# Exploring a minibinder interface with a DUF1617 family protein

Target, a DUF1617 family protein from Bacillaceae: MIVKIENKYLEQAIDLLFHLSLKGKKSRHRTKLIRKMSERLQEVDEQRVELAKEHAKKDEDGEPVKIDGGKRFDIEDQEAFNHDLKELYEEQLVLDGGDNQGMLKTIRDVLLNCDKEFSGQEAAVYDYLCDQFEGGEA

Starting binder, 66 residues: SKEAKKMLKMLEKMLKNARKEYKKSVKDGNFAYESGFGKIIKLMIAMAKVMEIIEEEEAEDDDDDQ

In silico complex, binder last:
């Protein structure tokens, strides 16, 4: 079983999973998945910072120029940066079998049998996760 | 434990507040690591670690009940 989740959905997916009322094995597997998603999200944010540094204007010492009191990088070509950023967030976390197989099957069953009502953006995230866990069936 | 569950509630409140602050500061991806979204990520990791502690304690109780 292989599940693929675009980086741009990780934060919302983690939030959705945290708020599921689960016990026993279902709760432990939900938390294991949250741990993997959170670690991936940290890697993605580090990569975002590196992209911003690469696209930043450089000073005479070759260091990235910062603006807004040092809170932001001064981006040289915003369109090029936005393109690379979009690619980064469209990349997928790949969860494959091995040690993850039990977790992935458990969470698929949890998502597909979920009685919780979702609305708005949360419902879109729920539908996405269901699609990804169903599409991962092999 | 009561202490772990209390910590989880505290972290959840901190996360909710960090998200509100982040939404106010429009993001086009160019902010430095420590200026917003990094806090949200660190809080989510901390919450997951506390959840693991709670679940480990509950698994030990389940084993004793069997």
């Amino acid at each position: 079983m292989i599940v693929k989740i675009e980086n741009k959905y990780l934060e919302q997916a983690i939030d959705l999973l945290f708020h599921l009322s689960l016990k026993g094995k279902k709760s432990r597997h939900r938390t294991k998945l949250i741990r993997k998603m959170s670690e991936r999200l940290q890697e993605v944010d580090e990569q975002r910072v590196e992209l911003a540094k690469e696209h930043a204007k450089k000073d005479e010492d070759g260091e990235p120029v910062k603006i807004d009191g040092g809170k932001r990088f001064d981006i040289e070509d915003q369109e090029a940066f936005n393109h690379d950023l979009k690619e980064l967030y469209e990349e997928q976390l790949v969860l494959d079998g091995g040690d993850n197989q039990g977790m992935l099957k458990t969470i698929r069953d949890v998502l597909l049998n979920c009685d919780k009502e979702f609305s708005g953006q949360e419902a879109a995230v729920y539908d996405y996760l269901c699609d990804q866990f169903e599409g991962g069936e092999a | 434990s009561k202490e772990a569950k209390k910590m989880l509630k505290m972290l959840e409140k901190m996360l909710k507040n960090a998200r509100k602050e982040y939404k106010k500061s429009v993001k086009d991806g160019n902010f430095a690591y420590e200026s917003g979204f990094g806090k949200i990520i660190k809080l989510m990791i901390a919450m997951a670690k506390v959840m693991e502690i709670i679940e480990e304690e509950e698994a030990e109780d389940d084993d004793d009940d069997q």

The target's helices present acidic Glu11 and Asp15, nonpolar Ile14, Phe18, Ile34 and Leu41, and polar Ser27, Thr31 and Arg35. A target loop carrying Lys71, Arg72 and Phe73 adjoins them. The binder meets this site with two helices and a connecting loop.

Every structure and binding outcome here is computed, not measured. Each variant is compared with the baseline, the best design so far. Residues belong to the binder unless marked as the target's.

## Along the binder's helices

What does R19E+I41L+M47L+E55Y do to the starting design?

Prediction: It scores far below the baseline. Arg19, on helix 1, had formed salt bridges with target Glu11 and Asp15, which glutamate would probably repel. The variant cannot be placed reliably, so its contacts are unknown.

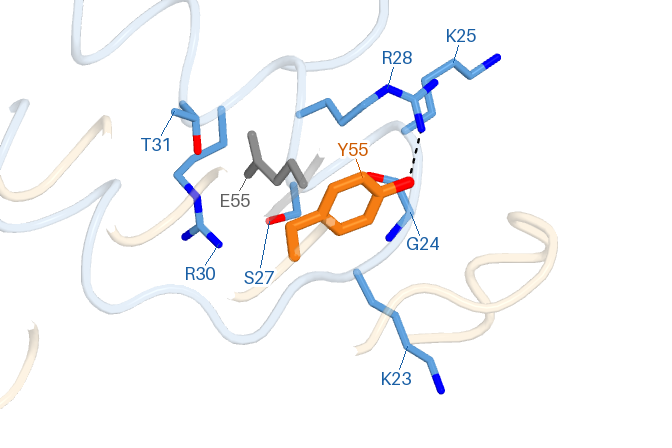
E55Y near target Ser27, Arg28 and Thr31, with the old side chain gray, the new one orange and target residues blue. Only one of the repeated predictions is pictured each time, with dashes for its possible hydrogen bonds; the description keeps to bonds found in a majority of the models.

How does R19H+A32V+I40V+E55Q compare?

Prediction: It is expected to impair binding, again with an uncertain pose. Histidine is mostly uncharged and may replace Arg19 poorly, but no single edit can be blamed.

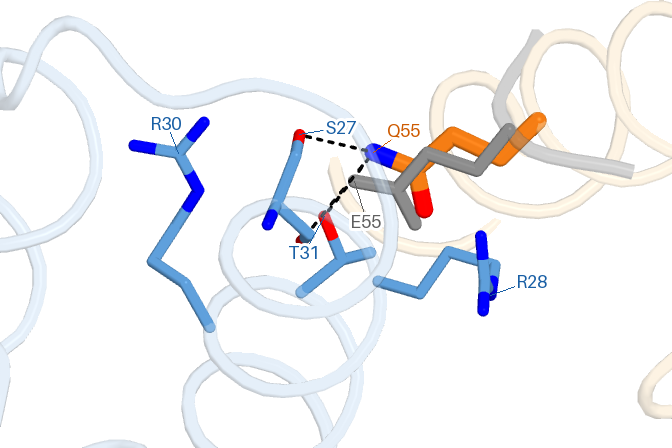
E55Q near target Ser27, Arg28 and Thr31.

What follows from R19D+E52Y?

Prediction: Predicted affinity falls sharply. No dependable pose emerges, but both edits remove salt bridge partners: Arg19 for the target's acids, and Glu52, on helix 2, for target Arg35.

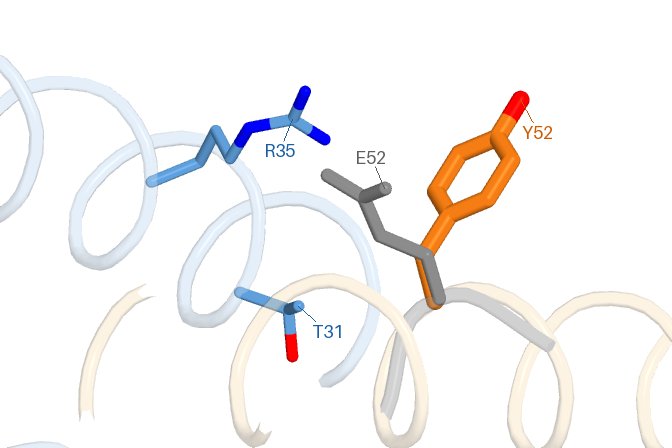
E52Y near target Thr31 and Arg35, overlaid on the earlier pose.

What about F37M+M44Y?

Prediction: It is predicted to improve binding and becomes the baseline. On helix 2, Tyr44 keeps methionine's contacts with target Glu11 and Ile14, reaches target Phe18, and hydrogen-bonds to that glutamate. In the loop, Met37 loses phenylalanine's contact with target Leu41. The broader coverage by Tyr44 may help, though the edits are not separated.

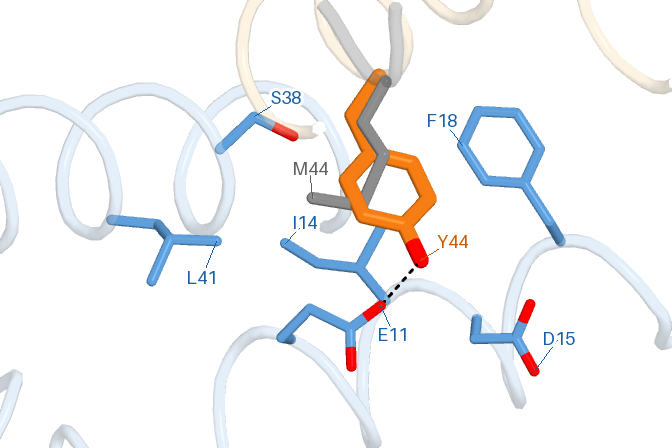
M44Y near target Glu11, Ile14 and Phe18.

How does R19F+I45L fare?

Prediction: It scores below the baseline. Leu45 gains packing against target Ser38, but Phe19 merely rests against target Glu11. The lost salt bridges plausibly outweigh the gain.

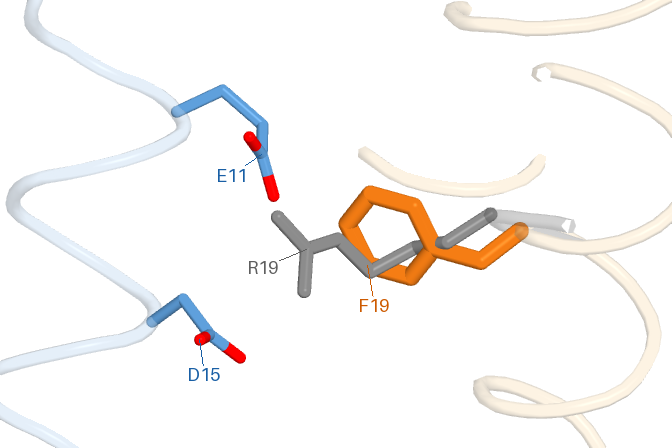
R19F near target Glu11 and Asp15.

What is the effect of G38A+M47F?

Prediction: It is predicted to diminish binding. Position 38 still only grazes target Asp45, and Phe47 lies against target Phe18 as methionine did. These contacts explain little, although Tyr33 and Ser35 lose loop packing.

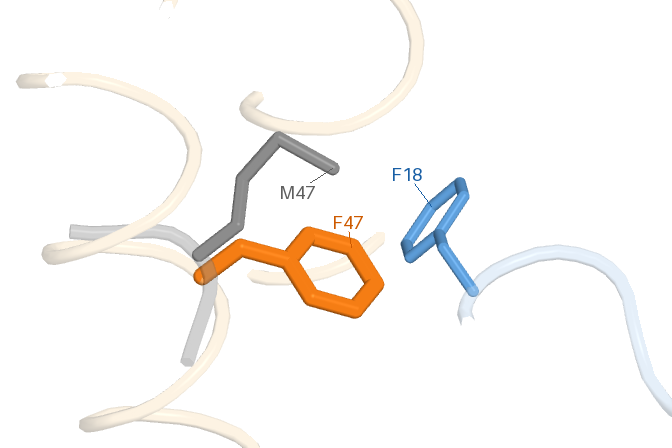
M47F beside target Phe18.

Where does K49F+E52A land?

Prediction: It lands below the baseline. Position 49 hardly meets target Arg35 either way, while Ala52 gives up the salt bridge to that arginine and most contact with target Thr31. Several loop hydrogen bonds also vanish. The missing acid is a likely contributor.

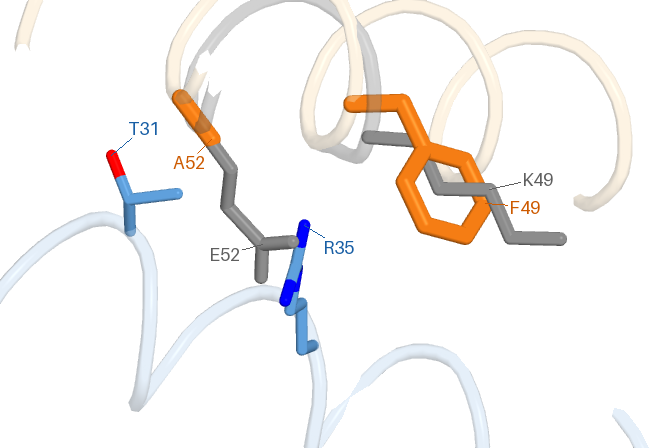
E52A and K49F near target Thr31 and Arg35.

## The loop and neighboring helix 2

What happens with F31T+I41H+Y44G+E55Q?

Prediction: Predicted affinity falls. The binder shifts, and Thr31 trades a backbone hydrogen bond to target Arg48 for one to target Phe73. His41 adds polar contacts, but Gly44 abandons target Glu11, Ile14 and Phe18. Removing that ring may cost more than the new bonds repay.

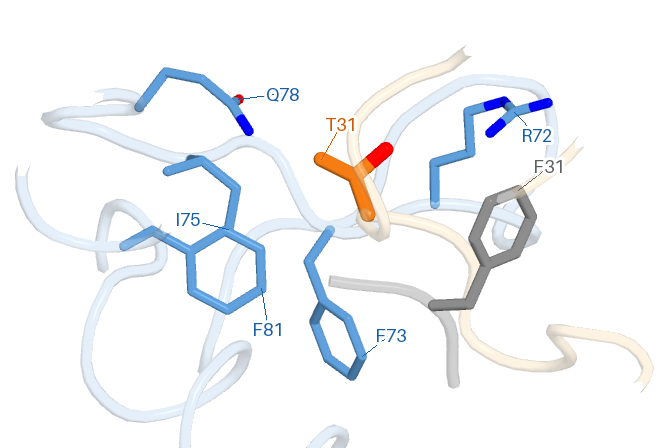
F31T near target Arg72, Phe73 and Ile75, with the old binder overlaid on the new pose.

How does the interface respond to N30W+F31W+S35Q+M47Y?

Prediction: The variant scores far below the baseline. Tyr47 still meets target Phe18, but position 30 loses its hydrogen bonds to target Phe73, and Ala32 loses its backbone pairing with target Lys71. Adjacent tryptophans may be too bulky to let the loops align.

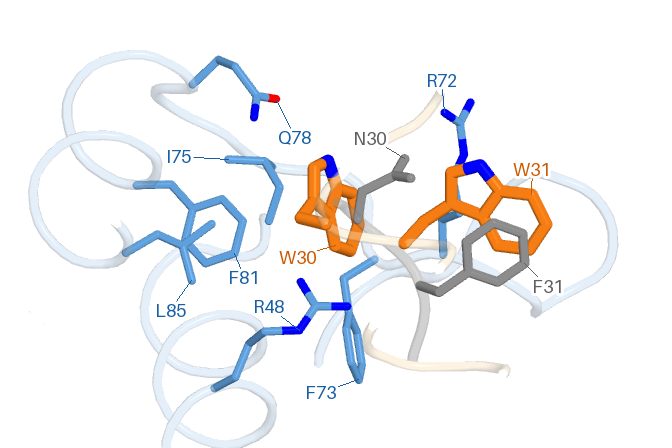
N30W and F31W near target Arg48, Arg72 and Phe73, with the old binder overlaid on the new pose.

## Around target Ser27 and Arg35

What does R19S+E55L bring?

Prediction: It is predicted to be very harmful. Ser19 offers a hydrogen bond to target Glu11 in place of salt bridges. Leu55 packs on target Ser27 and Arg28, but cannot reproduce glutamate's hydrogen bonds to target Ser27 and Thr31. Either loss could matter.

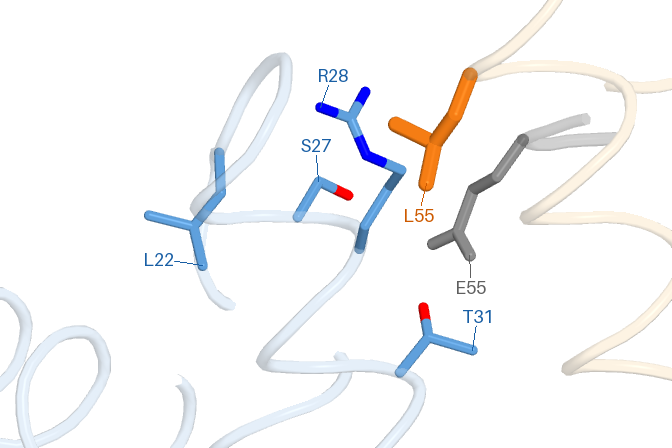
E55L near target Ser27, Arg28 and Thr31.

And I41V+E55M?

Prediction: It is expected to impair binding. The shorter Val41 no longer reaches target Asp45, Met55 lacks glutamate's hydrogen bonds, and some loop bonds disappear. With Arg19 intact here, the result hints that positions 41 or 55 also matter.

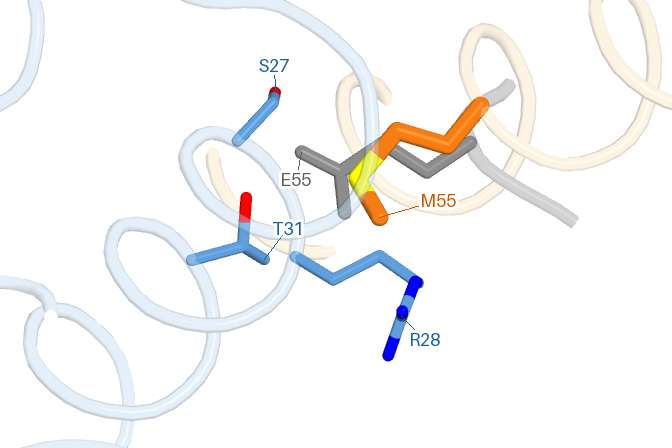
E55M near target Ser27, Arg28 and Thr31.

What does A48V do alone?

Prediction: It is predicted to boost binding and is carried forward. Alanine only brushed the target, whereas valine packs against target Ile34 and Arg35. Its extra methyl groups probably fill spare space along helix 2.

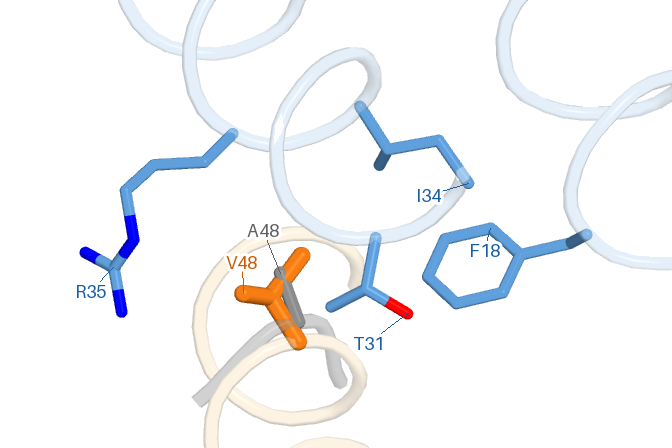
A48V near target Phe18, Ile34 and Arg35.

## The loop and the helix 2 face

How does Y33D+Y44F compare?

Prediction: It scores above the baseline and replaces it. Asp33 keeps the backbone hydrogen bond to target Arg48 but sheds packing on target Lys71 and Arg72. Phe44 loses the hydrogen bond to target Glu11 and adds contact with target Leu41. An acid may suit the basic target loop, and phenylalanine the nonpolar patch.

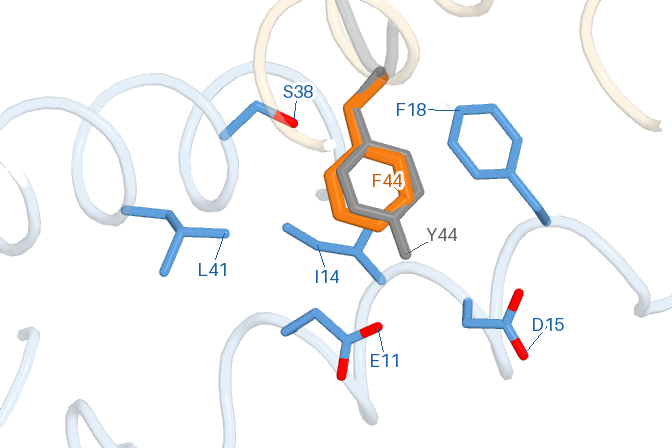
Y44F near target Glu11, Ile14, Phe18 and Leu41.

What comes of D33T+E34Y?

Prediction: Predicted affinity drops. Glu34 had a salt bridge to target Lys66 and backbone pairing with target Lys71, and Tyr34 keeps neither. Thr33 picks up contacts with the target loop, apparently too little to offset removing both acids.

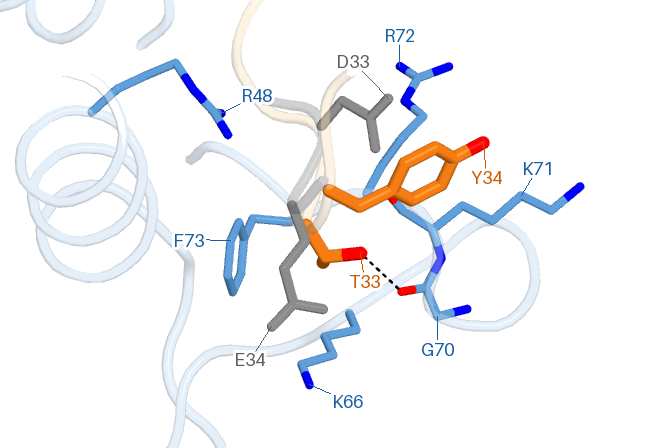
E34Y and D33T near target Arg48, Lys66 and Lys71.

What about R19K+I45F?

Prediction: It is predicted to be harmless, scoring about level, and the baseline stays. Lys19 preserves the salt bridges, suggesting that charge is what counts there. Phe45 packs against target Ser38, Glu39 and Gln42 without a net gain for the pair.

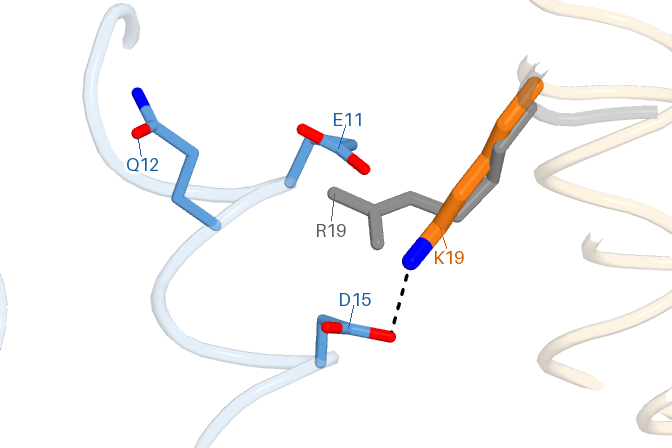
R19K near target Glu11 and Asp15.

What does F44Y do by itself?

Prediction: It scores below the baseline. Tyr44 regains the hydrogen bond to target Glu11 but loses target Leu41, while Ala32 and Glu34 lose bonds to the target loop. In this setting, the hydroxyl seems not to repay those losses.

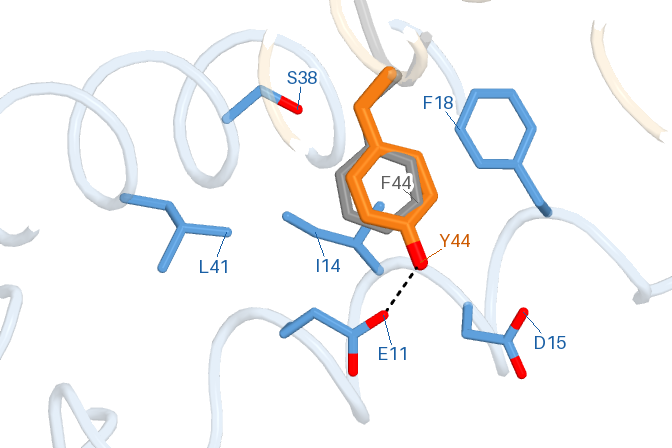
F44Y near target Glu11, Ile14 and Leu41.

How does R19K+D28N+F44Y+I45F fare?

Prediction: Predicted affinity rises, and all four edits are kept. Tyr44 now hydrogen-bonds to target Asp15 and retains contact with target Ile14 and Leu41. Lys19 keeps the salt bridges, Phe45 packs on target Ser38 and Glu39, and Asn28 only skims target Arg72. Since F44Y alone scores lower and R19K+I45F is neutral, the gain appears to depend on the combination or on Asn28.

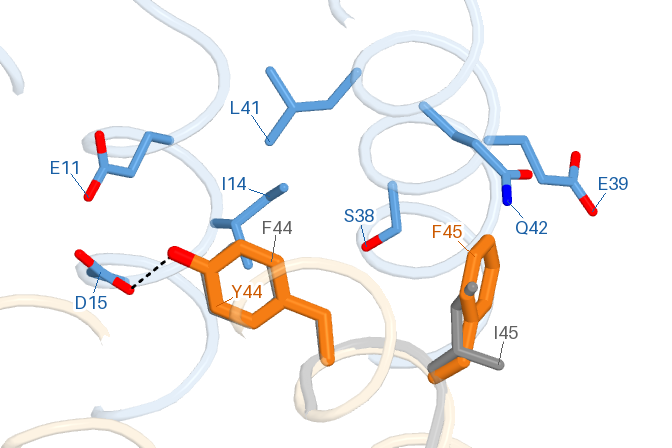
F44Y and I45F near target Asp15, Ser38, Glu39 and Leu41.

What follows from F45S+E55Q?

Prediction: It is predicted to diminish binding greatly. Ser45 makes no lasting contact, and neighboring Tyr44 loses target Asp15 and Leu41. Gln55 still hydrogen-bonds to target Ser27 and Thr31, but has no charge to complement target Arg28. Lost packing and lost charge may both contribute.

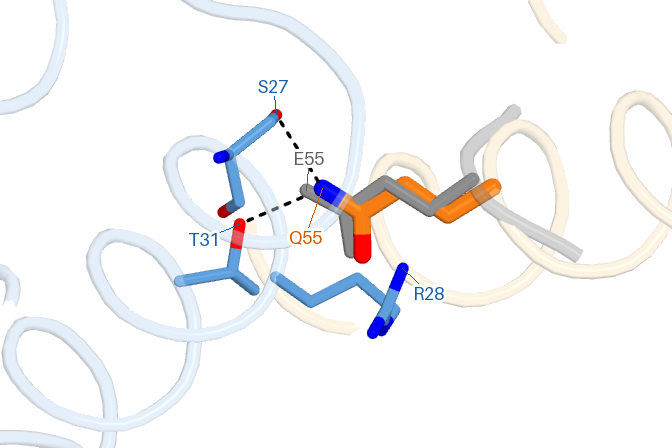
E55Q near target Ser27, Arg28 and Thr31.

What is the effect of D33L+I41V?

Prediction: It scores below the baseline. Val41 keeps isoleucine's contacts, but Leu33 exchanges its backbone bond to target Arg48 for pairing with target Lys71. Ala32 loses its backbone bond to target Phe73, and Glu34 its salt bridge. The rearranged loop is the likelier cause.

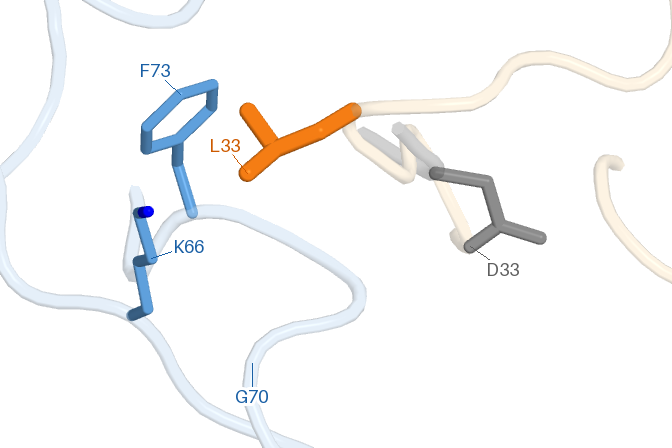
D33L near target Lys66, Gly70 and Phe73, with the old binder overlaid on the new pose.

## The resulting interface

The best design carries R19K+D28N+Y33D+F37M+M44Y+I45F+A48V. It scores far above the start, with a confidently modelled interface.

Final binder: SKEAKKMLKMLEKMLKNAKKEYKKSVKNGNFADESGMGKIIKLYFAMVKVMEIIEEEEAEDDDDDQ

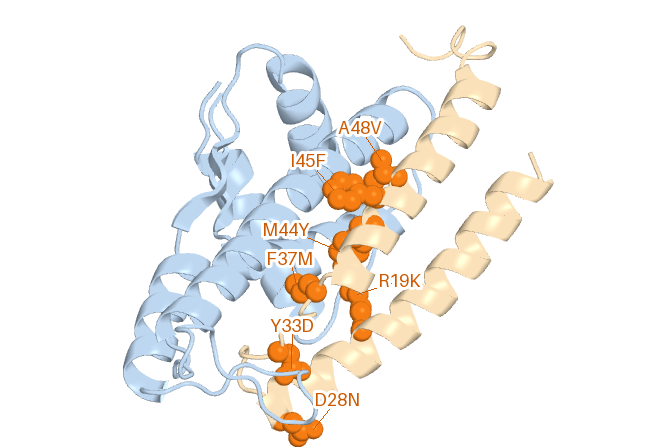
The final complex, with the target pale blue, the binder pale orange and side chains that differ from the start as orange spheres.

The predictions favor a positive charge at position 19, arginine or lysine, facing target Glu11 and Asp15. They also favor keeping Glu52 opposite target Arg35, and Glu55 beside target Ser27, Arg28 and Thr31. Every variant that removes one of these charges scores lower, though always with other edits present.

On helix 2, the predictions favor an aromatic ring at 44 against target Ile14 and Leu41, with tyrosine or phenylalanine preferred according to context. Valine at 48 is the one gain shown by a single edit. Ile41, Phe45 and Met47 complete the packing face.

In the loop, the favored design has Phe31 against target Arg48, Phe81 and Leu85, Met37 against target Leu41 and Asp45, and acids at 33 and 34 near the target's basic residues. Ala32 and Glu34 pair their backbones with the target loop. The predictions argue against crowding or displacing that pairing, stripping the large side chains from 44 or 45, and swapping paired charges for nonpolar groups.